# Notebook: a two-helix minibinder on bacterial initiation factor IF-3

Target, bacterial translation initiation factor IF-3 (possibly one domain of it): MVEVAPNAKPPVCKIMDYGKYKYEQAQKARESRKNQQQTVVKEQKFRPKIDEHDYQTKKANVERFLEKGNKVKVTIMFRGREQSRPELGYRLLERLAEDIQEVGQVESRPKQDGRNMTMVLGPVRKGKK

Starting minibinder, 63 residues: DKELRLIIYSFISELKDYMYEYEDIIENGYEDAEYLFIKLTREFIQAFINFRNEIIEWIEENQ

In silico complex, binder last:
């Protein structure tokens, strides 16, 4: 048995004796993943002037992360002249928050962080609407 | 598969964002361009690792 380091990602032990151990570890990993909640904060980046197709792709990915119980850090990347237009980022984040409200909720409101603007979304727990 | 397709397309979109950021550094000649390039490259490497892990997880859950 190898000591498990307290890392974000589960360590994979390569043990010389495979038989039952390897099979049992694979089964436990499957069950743990299915029961897993909010163990990772995923990141989704947007540009302020994102086109509609790209927006829908990234939104779908945010929804996927939230449906799996992950928190999502949403980052708007301001580049060059875009840095003088923070309203574009606020509008985009407000749109996203509204669009994903069936599966997620805002846990940290938008704030500027250098050349980025960030918001944190968390999954909506099942229950009352 | 819808989920696999989304994983791949999302990574492709992320690669375009990294290209956009590298172009910004190249075009604008920032005083700290070397630092920005190194930092961005570390983030890109981590993004690739994250993508690899999502693919592995998908394979394990679907096989």
């Amino acid at each position: 048995m190898v000591e498990v380091a307290p890392n974000a990602k589960p360590p994979v032990c390569k043990i010389m004796d495979y038989g039952k151990y390897k099979y049992e570890q694979a089964q436990k990993a499957r069950e743990s993943r299915k029961n897993q909640q909010q163990t990772v904060v995923k990141e989704q980046k947007f540009r302020p002037k994102i086109d509609e197709h790209d927006y829908q792709t990234k939104k779908a990915n945010v929804e996927r992360f939230l449906e799996k119980g992950n928190k999502v850090k949403v980052t708007i990347m301001f580049r060059g002249r875009e840095q003088s237009r923070p309203e574009l980022g606020y509008r985009l984040l407000e749109r996203l928050a509204e669009d994903i409200q069936e599966v997620g909720q805002v846990e940290s409101r938008p704030k500027q962080d250098g050349r980025n603007m960030t918001m944190v979304l968390g999954p909506v727990r099942k229950g009352k609407k | 598969d819808k989920e696999l397709r989304l994983i791949i397309y999302s990574f492709i979109s992320e690669l375009k964002d990294y290209m956009y950021e590298y172009e910004d550094i190249i075009e604008n000649g920032y005083e700290d361009a070397e630092y920005l390039f190194i930092k961005l490259t570390r983030e890109f490497i981590q993004a690739f690792i994250n993508f690899r892990n999502e693919i592995i997880e998908w394979i394990e859950e679907n096989q």

## The site

IF-3 helps bacterial ribosomes begin translation at the right place. The site used here combined one face of a target helix (Asp54, Thr57, Lys58, Ala60, Asn61, Arg64, Phe65, Lys68) with neighboring strands and loops (Lys42, Lys45, Arg47, Met77, Phe78, Arg79, Arg115). It was rich in Lys and Arg, with a few greasy patches and one acidic residue, Asp54.

In the starting model, binder helix 1 did most of the touching. Leu6 and Ile7 lay against the target helix, while Glu3, Asp17 and Asp24 paired with basic residues. Helix 2 contributed Glu43 and Glu54.

Everything below, structures and outcomes alike, comes from computation; no effect has been checked at the bench. Each variant was compared with the reference, meaning the best design so far.

## Helix 1 along the target helix

The first variant was Y9D/N28E, with both edits on helix 1. Tyr9 had only grazed target Thr57, and Asn28 had no lasting contact with the target. Predicted affinity increased, and both edits were carried into the reference. Asp9 still only grazed Thr57, and Glu28 made no steady contact at this stage, so the contacts do not explain the gain. Added negative charge near a basic site may have helped, but the edits came together and neither can be credited alone.

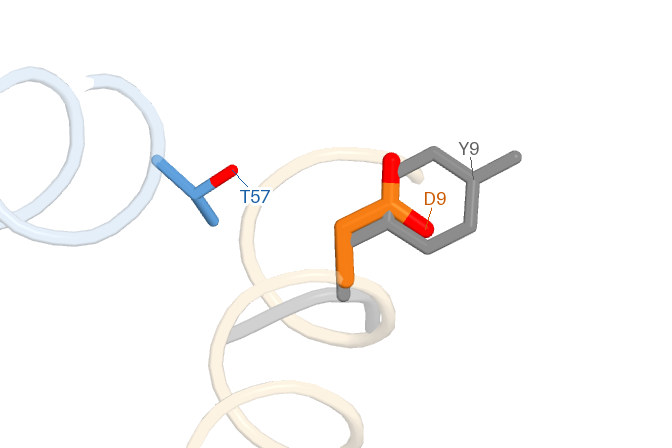
Close-up of Y9D near target Thr57, with the old side chain in gray, the new one in orange and the target in blue. Here and below, any dashes link polar atoms that lie close in one sampled model; some don't hold up in repeat predictions, and the text doesn't count them.

The next variant, S10A, changed a helix 1 residue whose small side chain lay against target Asn61. It came out ahead in the prediction and became the new reference. Ala10 kept the Asn61 contact. Elsewhere, Lys16 now paired with target Asp54, and Asp32 with Arg115. A likely reason is that Ser10 had a polar group with no listed hydrogen bond to the target, which Ala does without.

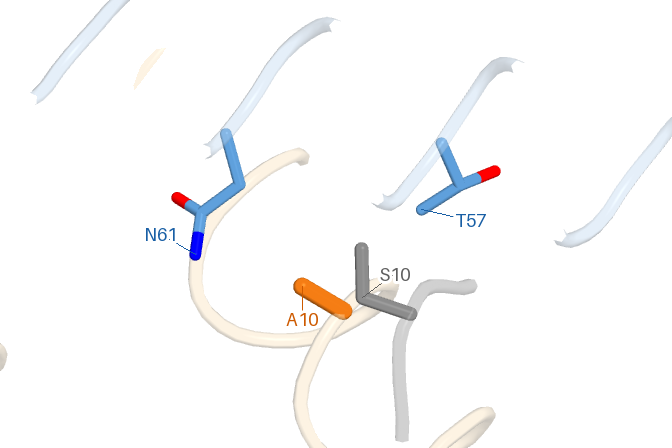
Close-up of S10A beside target Thr57 and Asn61.

Variant L6N edited a residue near the start of helix 1. Leu6 had packed against target Thr57, Ala60, Asn61 and Arg64. Predicted binding was reduced, and the reference stood. Asn6 gained hydrogen bonds to the backbone of Thr57 and to Arg64, but kept packing only on Ala60. The new polar contacts probably did not repay the lost greasy surface.

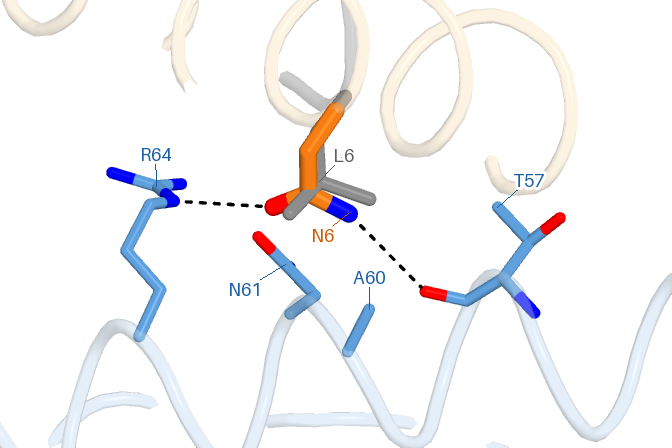
Close-up of L6N with target Thr57, Ala60, Asn61 and Arg64.

## The basic strands and Arg115

Variant K16R/E43D made one edit on each helix. Lys16 had held a salt bridge with target Asp54, whereas Glu43 had come only marginally near Lys45 and Asn116. Predicted binding was essentially unchanged, so neither edit was kept. Arg16 preserved the salt bridge, as expected from its matching positive charge, and Asp43 had no steady contact.

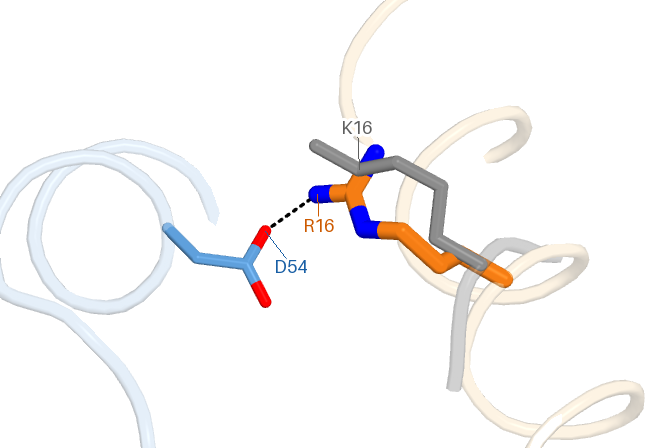
Close-up of K16R with target Asp54.

Variant L36E turned to helix 2, where Leu36 had rested against target Arg115. The prediction put it level with the reference, which was retained. Glu36 made only slight contact with Arg115, and the nearby Asp32 salt bridge to that residue was lost. Opposite charge alone evidently did not secure a firm contact here, though the change cost nothing noticeable overall.

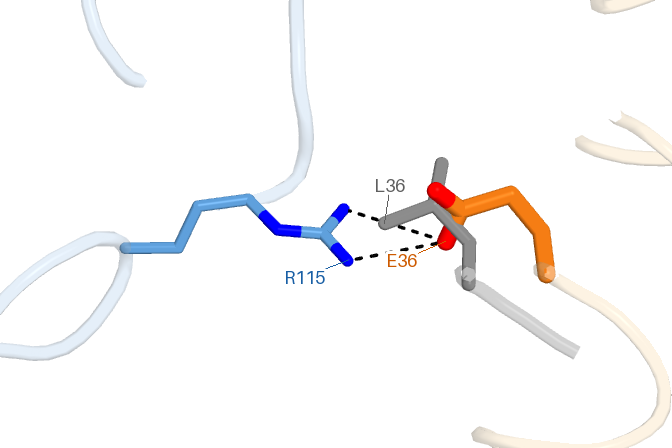
Close-up of L36E with target Arg115.

Variant E21Q replaced an acidic residue in the middle of helix 1. Glu21 had formed a salt bridge with target Arg47. Predicted affinity increased, and E21Q joined the reference. The Gln21 side chain formed hydrogen bonds to the backbone of Met77 and Phe78 and packed on Met77. Asp24 also gained a salt bridge with Arg115. A neutral polar side chain probably suits this stretch of exposed backbone and greasy surface better than a charged one.

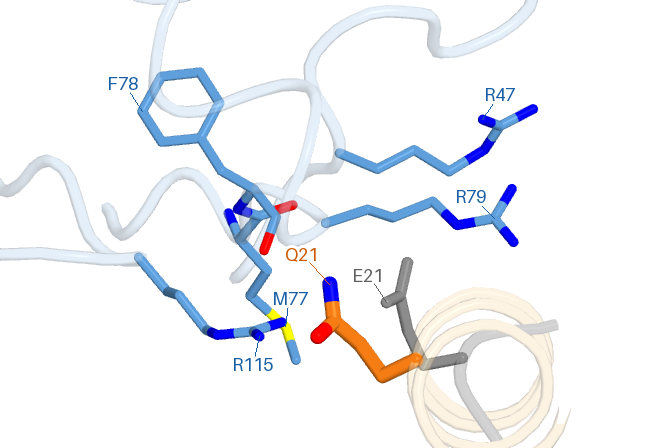
Close-up of E21Q with target Arg47, Met77, Phe78, Arg79 and Arg115.

## Helix 1, from Ile7 to Asp24

Variant I7L exchanged one greasy residue for another of similar size. Ile7 had packed on target Arg64. The variant fell far behind in the prediction and was set aside. Leu7 still packed on Arg64, but Leu6 lost its contact with Thr57 and Glu14 its contact with Lys45. The listed contacts do not account for so large a drop; the different branching of the side chain may have disturbed the local fit.

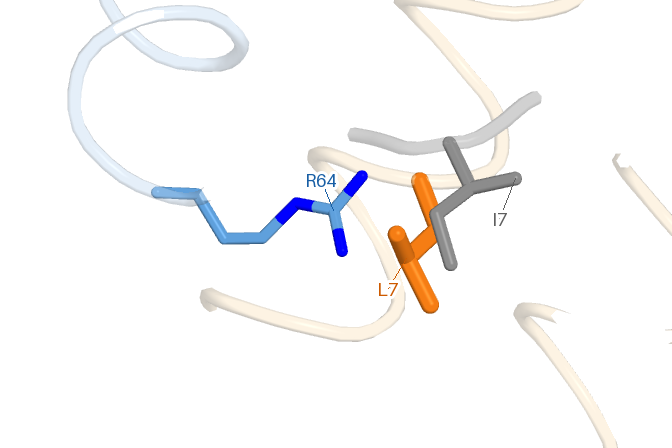
Close-up of I7L with target Arg64.

Variant Q21K/D24E changed two helix 1 residues together. Gln21 had bonded to the backbone of Met77 and Phe78, and Asp24 had formed salt bridges with Arg79 and Arg115 as well as a hydrogen bond to the backbone of Gly80. Predicted affinity decreased sharply, so the reference was unchanged. Lys21 merely brushed Phe78. Glu24 kept its Arg115 salt bridge and Gly80 bond, but not the salt bridge with Arg79. Adding positive charge to a basic site is a plausible cost, although the pair cannot be separated here.

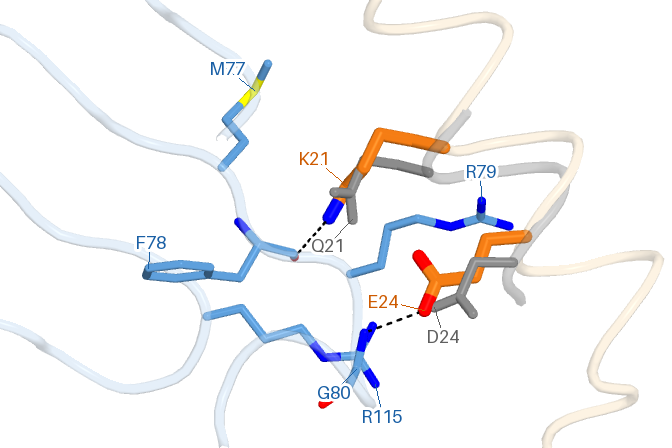
Close-up of D24E and Q21K with target Met77, Phe78, Arg79, Gly80 and Arg115.

Variant L6R returned to position 6, where Leu6 still packed on Thr57, Ala60, Asn61 and Arg64. Predicted binding was greatly reduced, and Leu6 stayed. Arg6 made only slight contact with Ala60, and the neighboring contacts of Ile7 and Ala10 with the target disappeared. The likely cause was the loss of greasy packing, made worse by a positive charge placed near Arg64.

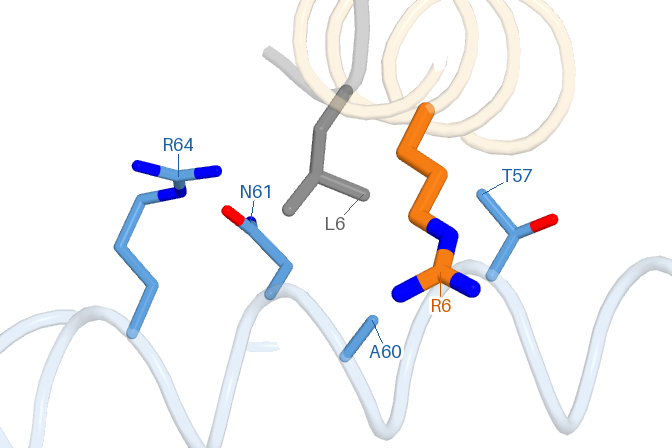
Close-up of L6R with target Thr57, Ala60, Asn61 and Arg64.

## The end of helix 2

Variant E57S/E61G removed two acidic side chains from helix 2. Glu57 had paired with target Lys42, and Glu61 with target Lys68. The variant came out behind in the prediction, and both Glu residues were kept. Neither Ser57 nor Gly61 had a steady target contact. Losing two salt bridges is the probable reason, but the separate contribution of each is unknown.

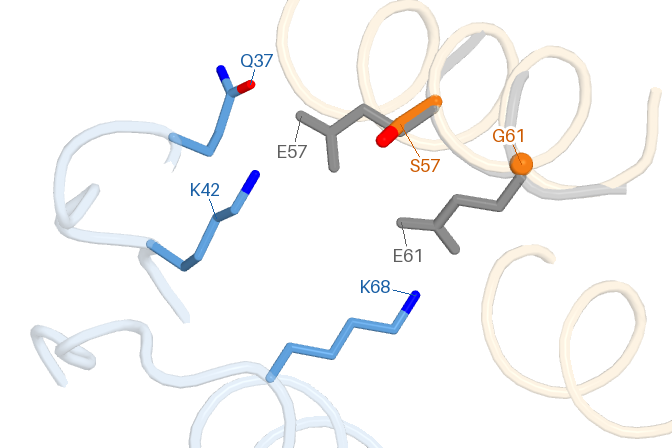
Close-up of E57S and E61G near target Gln37, Lys42 and Lys68.

## Around Arg79 and Arg81

Variant D24T tested position 24 by itself. Asp24 had bridged Arg79 and Arg115, with an added hydrogen bond to the backbone of Gly80. Predicted affinity fell steeply, and the edit was not carried forward. Thr24 packed on Arg79 and formed a hydrogen bond to it, but had no listed contact with Arg115 or Gly80. A neutral side chain cannot replace salt bridges to two arginines, which probably explains much of the loss.

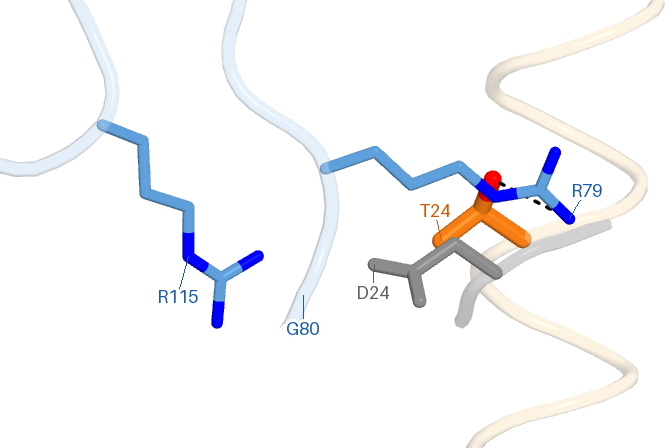
Close-up of D24T with target Arg79, Gly80 and Arg115.

Variant E28R reversed the charge near the end of helix 1. In the reference, Glu28 had by now formed a salt bridge with target Arg81. Predicted binding was reduced, and Glu28 remained. Arg28 sat close to Arg81 with the same charge, so repulsion in place of attraction is the likely explanation.

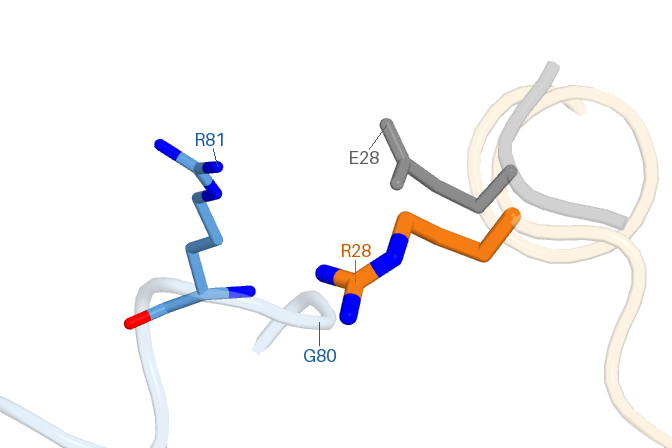
Close-up of E28R with target Gly80 and Arg81.

## Back on the target helix

Variant L6D placed an acidic residue at position 6, again in place of the Leu that packed on Thr57, Ala60, Asn61 and Arg64. It finished far behind in the prediction, leaving the reference as it was. Asp6 scarcely reached Ala60 and formed no salt bridge with Arg64, while Glu3 lost its own. Since Asn, Arg and Asp all fared worse than Leu, the shared loss of greasy packing is the simplest inference.

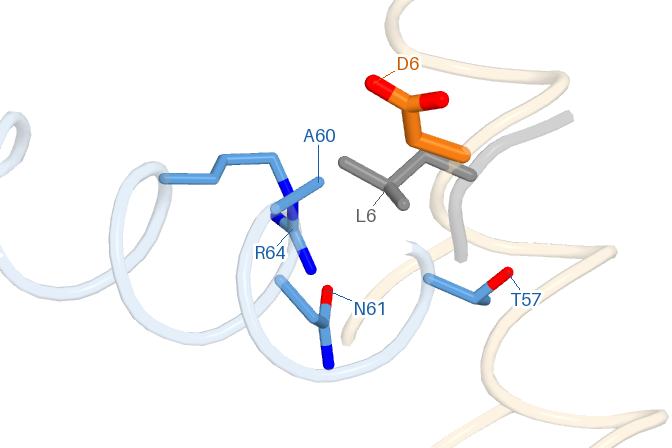
Close-up of L6D with target Thr57, Ala60, Asn61 and Arg64.

Variant S13W put a large aromatic residue on helix 1 where Ser13 had packed on target Asp54 and formed a hydrogen bond to it. Predicted affinity dropped by a wide margin, and Ser13 was retained. The model gave no dependable placement for Trp13, so its contacts cannot be read. Its bulk may simply have been too great for a spot that held a small side chain.

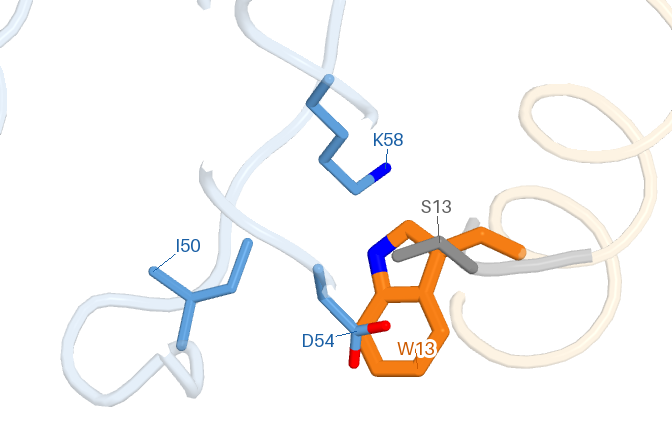
Close-up of S13W near target Ile50, Asp54 and Lys58.

Variant A10S restored the starting residue at position 10, where Ala10 packed on target Asn61. Predicted binding was reduced, and Ala10 stayed. Ser10 also packed on Asn61, and Asp17 gained a salt bridge with Arg47, yet neither offset the loss. This agrees with the earlier S10A result: the added hydroxyl again had no listed hydrogen bond to the target.

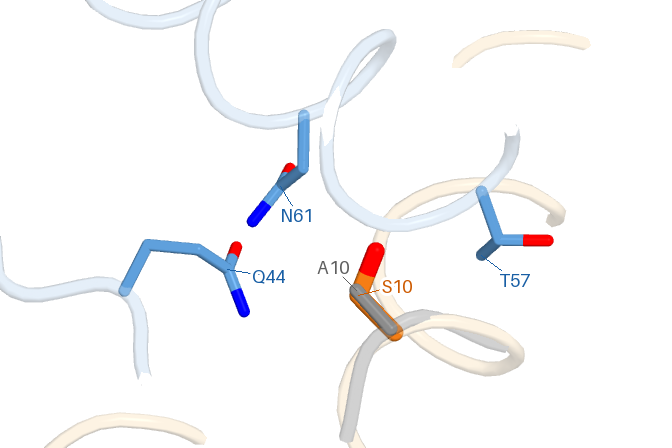
Close-up of A10S with target Gln44, Thr57 and Asn61.

## The Arg47 contact

Variant Y20F removed only a hydroxyl from helix 1. Tyr20 had packed on target Arg47. The prediction showed no real difference, and Tyr20 was kept. Phe20 packed on Arg47 as well, suggesting that the aromatic ring matters more here than the hydroxyl, which had no listed target contact in the reference.

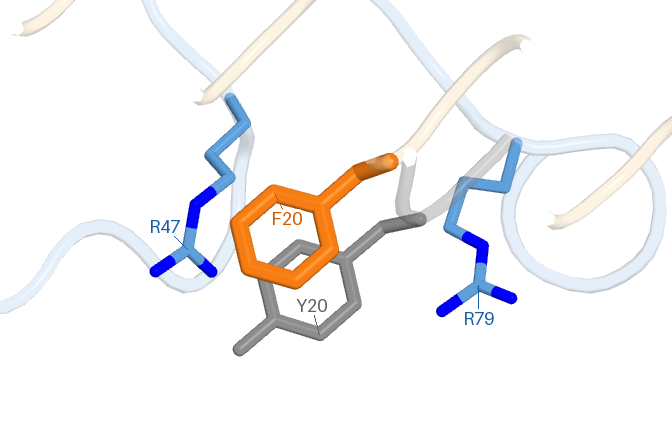
Close-up of Y20F with target Arg47 and Arg79.

## The whole interface

The best design overall carried Y9D/S10A/E21Q/N28E, and its predicted affinity was far above that of the start: DKELRLIIDAFISELKDYMYQYEDIIEEGYEDAEYLFIKLTREFIQAFINFRNEIIEWIEENQ

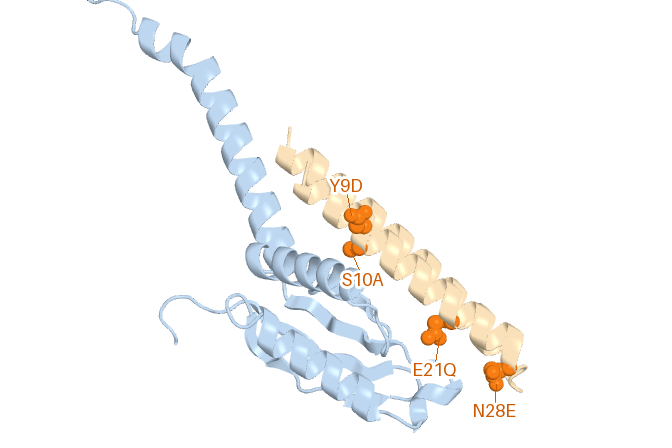
The whole final complex, with the target in pale blue, the binder in pale orange and the side chains that differ from the start as orange spheres.

## What this target wants from a binder

The predictions favor a helix that sets greasy side chains against the target's Thr57 to Arg64 face. Leu at position 6 outperformed Asn, Arg and Asp, and Ile at position 7 outperformed even Leu. Small residues suit the same face: Ala over Ser at position 10, and Ser over Trp at position 13.

Around this core, acidic side chains should meet the basic residues. Asp24, facing Arg79 and Arg115, has the clearest support, since Thr was much worse; Glu there was tried only alongside Q21K. Glu28 is favored over Arg opposite Arg81, but its advantage over Asn was never isolated. Glu57 and Glu61 are supported as a pair, opposite Lys42 and Lys68.

Acid is not best everywhere, however. At position 21, near Met77 and Phe78, neutral Gln is favored over Glu. Positions 20 and 36 tolerated the single changes tried, as did 16 and 43 when changed together. What to avoid is polar or charged residues at position 6, bulk at position 13, and positive charge facing the target's arginines.